User: The target is the ribonuclease VapC: MSDKVFVDTNILLYAHDLDAGDRHQRAEQVVRQLWDTGGAIISIQVLQEFYVNVTRKVADPLPPAEARRLIEAYRAWQVECPDTKAVLRASEIQERNRLSFWDSMIVATACQGGATVLLSEDLNHSQIIEGIRVENPFLH
The starting nanobody is: EVKLVESGGGLVQPGGSLRLSCAASGSLARLIIVGWYRQTPGKQRDLVADIVGLTNTTYGDSVKGRFTISRDNTKNTVYLQMNSLKPEDTAVYYCYGADFLLREYWGQGTQVTVSS

Structure prediction before any mutation:
């Protein structure tokens, strides 16, 4: 059974940030492999942050039209839009796991999408949270 | 690195059809944008058609309704079906791709000539 991979915001942002050094190189490799294997799961919030970052915050900003083309391409992935059920679940996840609410929203959204793996820099590598294995792609 | 190789060009009479193929080395799935451009001597390359992602297609105004672009990731191939060809469609046709960092890849081109 193949893994369904949820990609956290920072990993996608590093993959698109050419000035992020080793983190860019590793995140690019990870994201390229996900494209090769049919894509991944992301939240709508990831795409919102992606737009802001690639058009304004990176050293060589993309024109908005090119950023829109990239967002259109990411529709080939599974884009999750959390609703109030996800917020309520995140609150319970926060209590059970002693996570920040925002990290708990990431986990809740990954659960909503049916992920088996969550790629995250901020959560502990190899931890299992709500049946999802956390993997930090930047660790050796 | 992705390399793109076109085939299927040639001479055809007005009203005829041709199907262009573009074979990609490695995985076509790495190209989040695929497409076809064409160029006549002395002019810039013009978009003929592209696909962004899996299904979001755009066609140039002069080919809309006559040409169809498709991609088959399992065969690592992009196609351009050209119907109802006109002399104005005579050009060198280039396969185009871009990865998720918008790095661009171009084929070497294939000549299409529409003439009686």
């Amino acid at each position: 059974m193949s893994d369904k991979v949820f990609v956290d915001t920072n990993i996608l942002l590093y993959a698109h940030d050419l000035d992020a050094g080793d983190r860019h190189q590793r995140a690019e490799q990870v994201v390229r492999q996900l494209w090769d294997t049919g894509g991944a799961i992301i939240s709508i919030q990831v795409l919102q942050e992606f737009y802001v970052n690639v058009t304004r915050k990176v050293a060589d900003p993309l024109p908005p039209a090119e950023a829109r083309r990239l967002i259109e391409a990411y529709r080939a992935w599974q884009v999750e839009c959390p609703d109030t059920k996800a917020v309520l679940r995140a609150s319970e996840i926060q209590e059970r796991n002693r996570l920040s609410f925002w990290d708990s929203m990431i986990v809740a959204t990954a659960c909503q999408g049916g992920a088996t793996v969550l790629l995250s820099e901020d959560l502990n590598h190899s931890q299992i949270i709500e049946g999802i294995r956390v993997e930090n792609p930047f660790l050796h | 690195e992705v390399k793109l190789v076109e085939s299927g060009g040639g001479l055809v009479q007005p009203g005829g059809s041709l199907r262009l193929s573009c074979a990609a080395s490695g995985s076509l799935a790495r190209l989040i944008i695929v497409g076809w451009y064409r160029q006549t001597p002395g002019k810039q390359r013009d978009l003929v058609a592209d696909i962004v992602g899996l299904t979001n297609t755009t066609y140039g105004d002069s080919v809309k309704g006559r040409f169809t672009i498709s991609r088959d990731n399992t065969k690592n191939t992009v196609y351009l079906q050209m119907n109802s060809l006109k002399p104005e469609d005579t050009a060198v046709y280039y396969c185009y791709g871009a990865d998720f960092l918008l790095r661009e890849y171009w084929g070497q081109g294939t000549q299409v000539t529409v003439s009686s």
How does it sit?

Model: All structures and outcomes here are computed predictions, not laboratory measurements. Numbering runs sequentially along each chain, with no antibody scheme.

The nanobody lies against a mostly helical surface. In CDR1, R30 forms a salt bridge with the target's D36, and I32 meets its W35 and A73. CDR2 covers the target's R69, E72, A73 and A76, with D50 pairing with R69. In CDR3, F100, L101 and L102 supply hydrophobic contacts, while R103 pairs with the target's E28. Each step is compared with the baseline, the best design so far.

User: What does F100V do? F100 lies among the target's A15, H16, E28, V31, R32 and W35.

Model: It is predicted to bind far more weakly, so F100 stays. No reliable placement emerges for the nanobody. Valine is probably too small to span the patch that the ring covers.

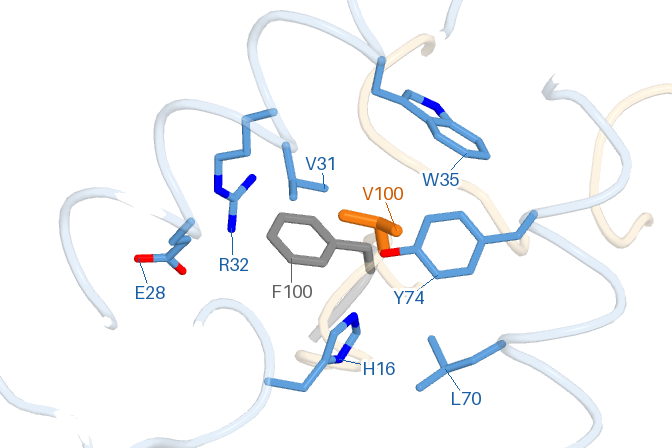
F100V near the target's H16, V31 and W35, with the old side chain gray, the new one orange and target residues blue. Dashes in these pictures mark polar contacts in a single prediction; the description keeps to bonds found in a majority of the models.

User: And R30Y? R30 pairs with the target's D36 but also touches its positively charged R32.

Model: Computed binding is about the same, and the baseline stands. Tyrosine gives up the salt bridge but removes the repulsion and hydrogen-bonds to R32. These effects plausibly cancel.

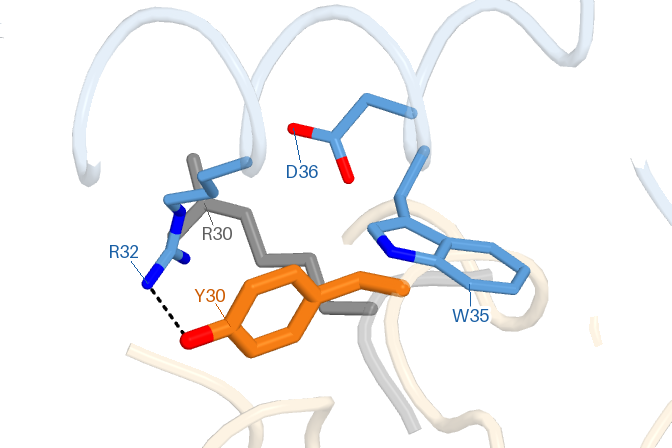
R30Y beside the target's R32, W35 and D36.

User: Next door, A29 only grazes the target's W35 and D36. What about A29K?

Model: That is a predicted gain, and K29 enters the baseline. The longer side chain rests against D36. A positive charge likely suits this acidic neighbor, although no salt bridge appears.

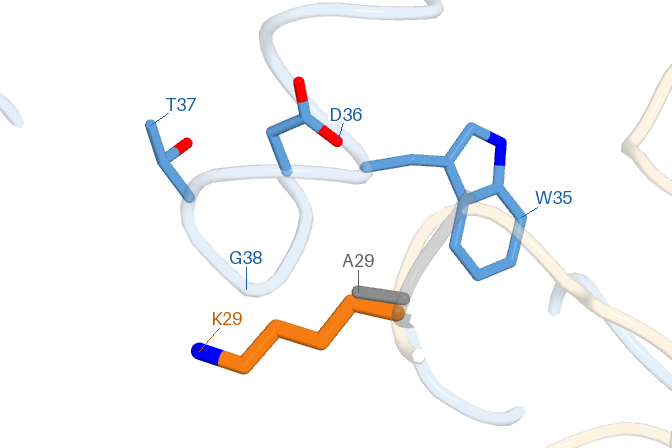
A29K with the target's W35, D36, T37 and G38.

User: How does V52I+T55S fare? V52 touches the target's R69, E72 and A73, while T55 makes no lasting contact.

Model: The pair is predicted to stabilize the complex, and both changes are kept. I52 meets the same residues, and S55 also stays clear of the target. Isoleucine's extra carbon may fill the space better, but neither change is tested alone.

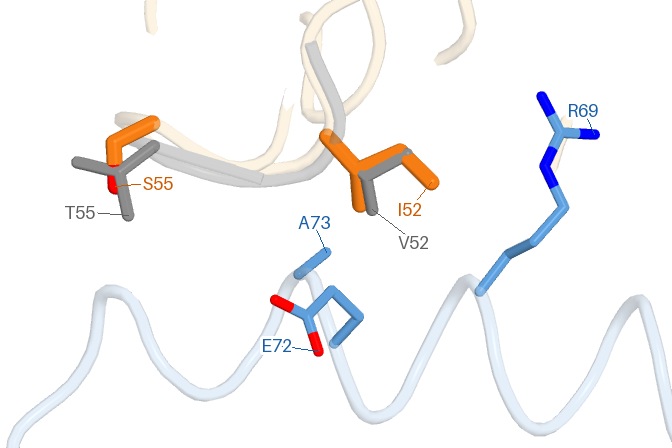
V52I+T55S with the target's R69, E72 and A73.

User: What happens with K29A+N56S? K29 leans on the target's D36, and N56 hydrogen-bonds to its E72.

Model: Computed binding goes down, so neither is adopted. S56 preserves the hydrogen bond, A29 only brushes W35 and D36, and the binder's R103 sits near the target's like-charged R32. Losing lysine is a plausible cause, given its earlier benefit, but serine may contribute.

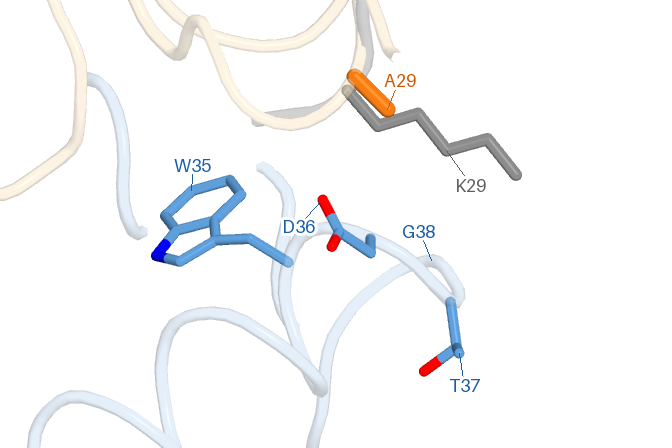
K29A near the target's W35 and D36.

User: In CDR3, L101 contacts the target's H16 and E28. What does L101P give?

Model: A large predicted loss, leaving L101 in place. The nanobody has no dependable docked position. Proline shortens the side chain and restricts the backbone, which could also displace the neighboring F100.

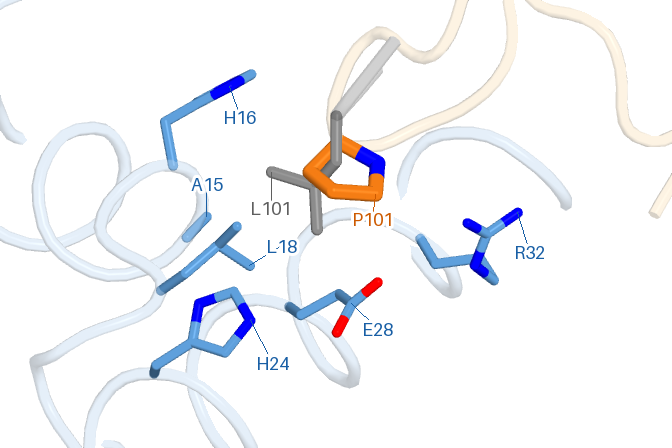
L101P near the target's H16, H24 and E28.

User: Take I32L+F100P. I32 meets the target's W35 and A73, and F100 covers the patch around its V31.

Model: Together they are computed to be strongly unfavorable and are dropped. The binding arrangement becomes uncertain. Removing the ring may be enough, as F100V suggests, so this says little about leucine at 32.

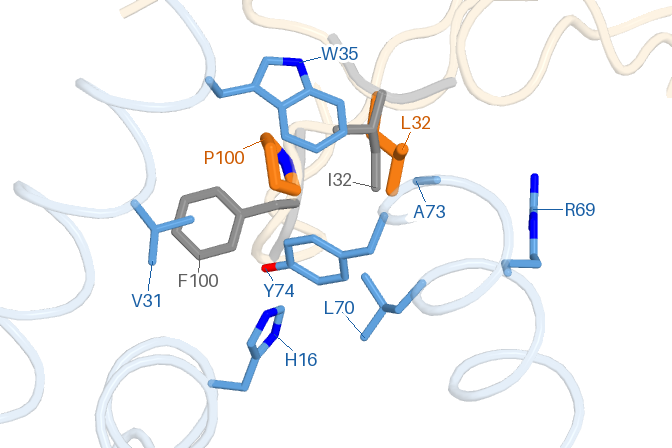
I32L+F100P with the target's V31, W35, L70 and A73.

User: What about I52M, where isoleucine lies against the target's R69, E72 and A73?

Model: It is predicted to destabilize the complex severely, and I52 remains. No convincing bound arrangement is found. Valine and isoleucine both branch near the backbone, so the site may need that compact shape rather than a long, flexible chain.

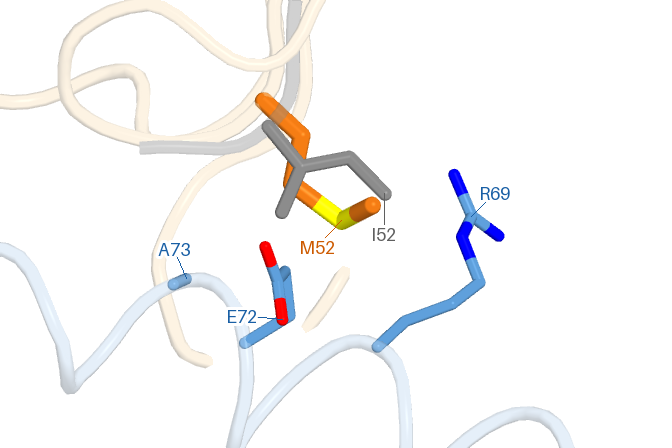
I52M facing the target's R69, E72 and A73.

User: How about I32V, at the contact with the target's W35 and A73?

Model: This variant is predicted to bind more tightly and becomes the baseline. V32 keeps both partners, while the binder's R103 lies close to the target's R32, a like-charge pairing. Those contacts do not explain the gain, though a smaller side chain may fit more easily beside W35.

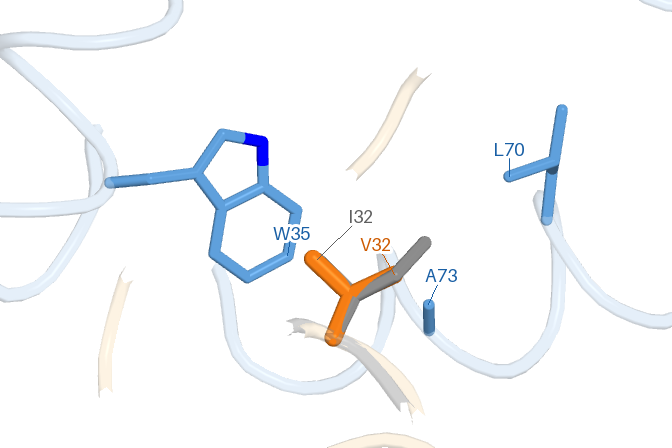
I32V with the target's W35, L70 and A73.

User: And L54S+F100Q? L54 touches the target's A76, and F100 its H16, E28, V31, R32 and W35.

Model: Computed binding falls steeply, so the baseline holds. The complex has no trustworthy geometry. Both changes put polar groups where hydrophobic ones met the target. F100Q is a likely culprit given F100V, but their shares cannot be separated.

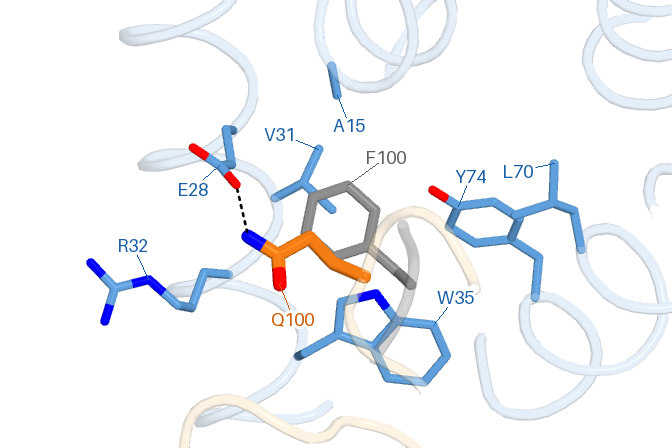
F100Q among the target's E28, V31, R32 and W35.

User: I33 in CDR1 rests against the target's R69. What does I33L do?

Model: The change is computed to be very unfavorable and is discarded. Leucine hardly reaches R69. It is the same size as isoleucine but branches farther out, which may spoil that contact or the loop's own packing.

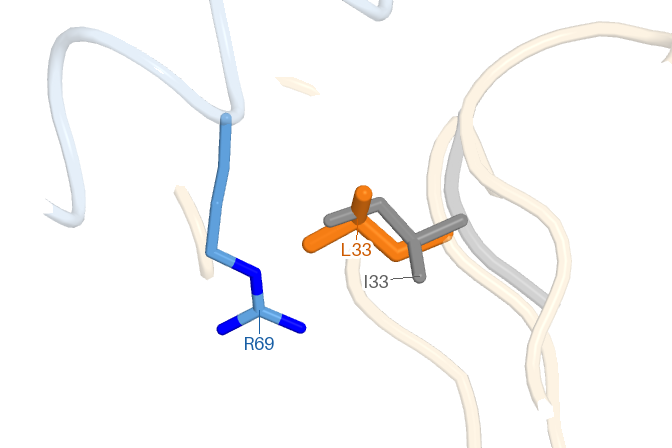
I33L beside the target's R69.

User: What comes of L102F? L102 sits against the target's E66 and L70.

Model: The predicted loss is large, and leucine stays. Phenylalanine keeps those partners and adds R69, and the binder's D99 gains a salt bridge with the target's R32. However, K29 and R30 lose their packing against the target's D36, and I33 leaves R69. The bulkier ring seems to shift the nanobody at CDR1's expense.

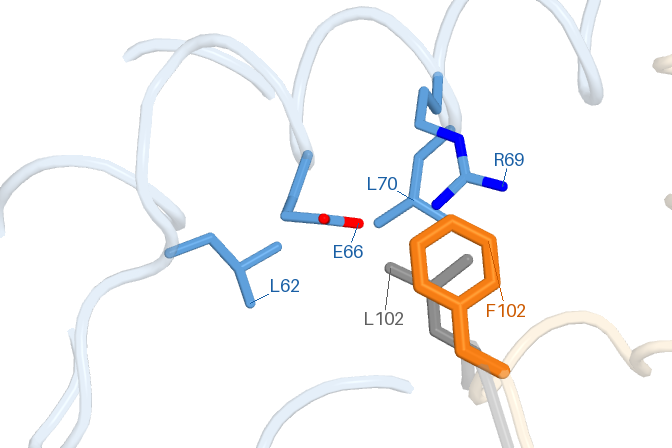
L102F with the target's L62, E66, R69 and L70.

User: What about I33V, again at the contact with the target's R69?

Model: It is predicted to bind more weakly, though the drop is smaller than with leucine, and I33 is retained. Valine only skims R69. It preserves isoleucine's branching but lacks its reach, suggesting that both matter.

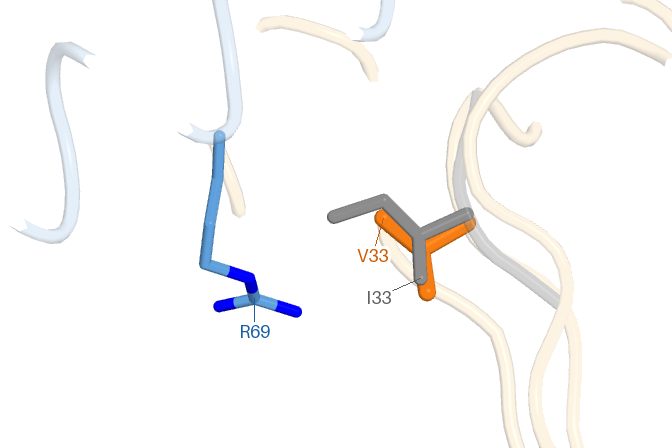
I33V beside the target's R69.

User: And L54I, where leucine touches the target's A76?

Model: Predicted binding is essentially unchanged, so L54 stays. Isoleucine touches A76 too, and this small contact appears to accept either hydrophobic shape.

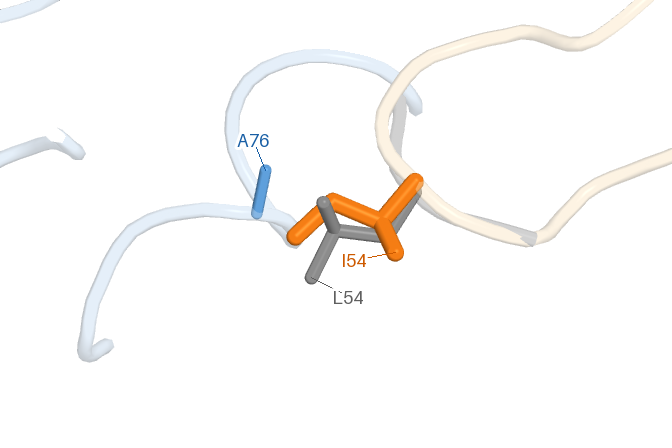
L54I next to the target's A76.

User: How does F100L fare? The ring it replaces meets the target's H16, E28, V31, R32 and W35.

Model: Computed binding goes down sharply, and F100 is kept. The nanobody's position is again unresolved. As leucine is also hydrophobic, the patch probably needs the ring's breadth and flatness too.

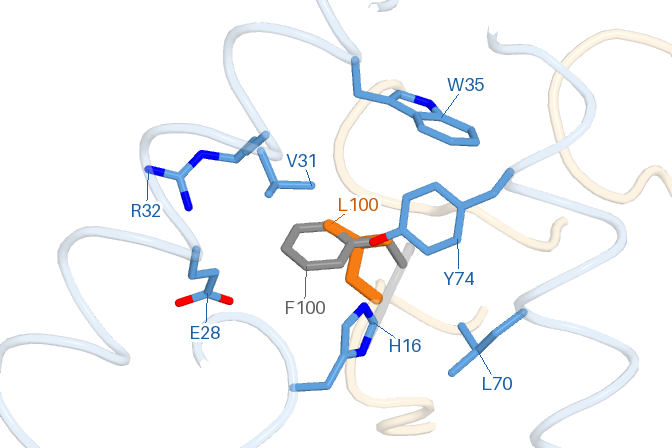
F100L among the target's H16, V31, R32 and W35.

User: Which design comes out best overall?

Model: The one carrying A29K+I32V+V52I+T55S: EVKLVESGGGLVQPGGSLRLSCAASGSLKRLVIVGWYRQTPGKQRDLVADIIGLSNTTYGDSVKGRFTISRDNTKNTVYLQMNSLKPEDTAVYYCYGADFLLREYWGQGTQVTVSS

It is predicted to bind far more tightly than the start, with moderate confidence in the modelled interface.

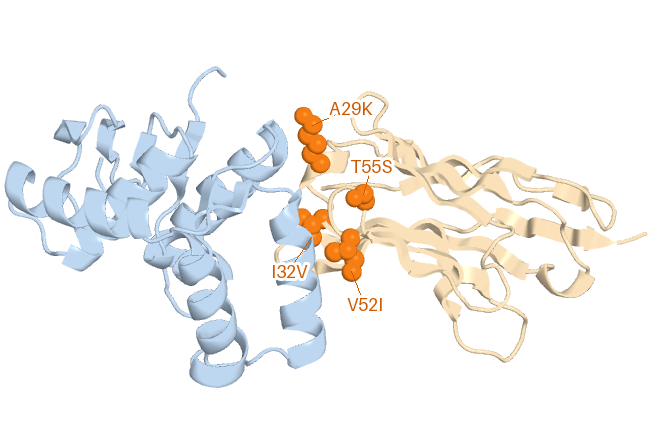
The whole final complex, with the target pale blue, the binder pale orange and side chains that differ from the start as orange spheres.

User: So what does this target want from a binder?

Model: The predictions favor closely fitted hydrophobic side chains with polar contacts around them. In CDR3, they favor phenylalanine at 100 against the target's V31 and W35, flanked by leucine at 101 for its H16 and E28 and leucine at 102 for its E66 and L70. R103 keeps a salt bridge to the target's E28, though its worth is untested.

In CDR1, they favor lysine at 29 beside the target's D36, valine at 32 against its W35 and A73, and isoleucine at 33 against its R69. Position 30 accepts arginine or tyrosine. In CDR2, isoleucine at 52, adopted together with S55, suits the target's R69, E72 and A73. Position 54 takes leucine or isoleucine, and N56 supplies a hydrogen bond to the target's E72.

The predictions argue against smaller, nonaromatic residues at 100, proline at 101, phenylalanine at 102, methionine at 52, and leucine or valine at 33. At these positions, the shape of a side chain appears to matter as much as its hydrophobicity.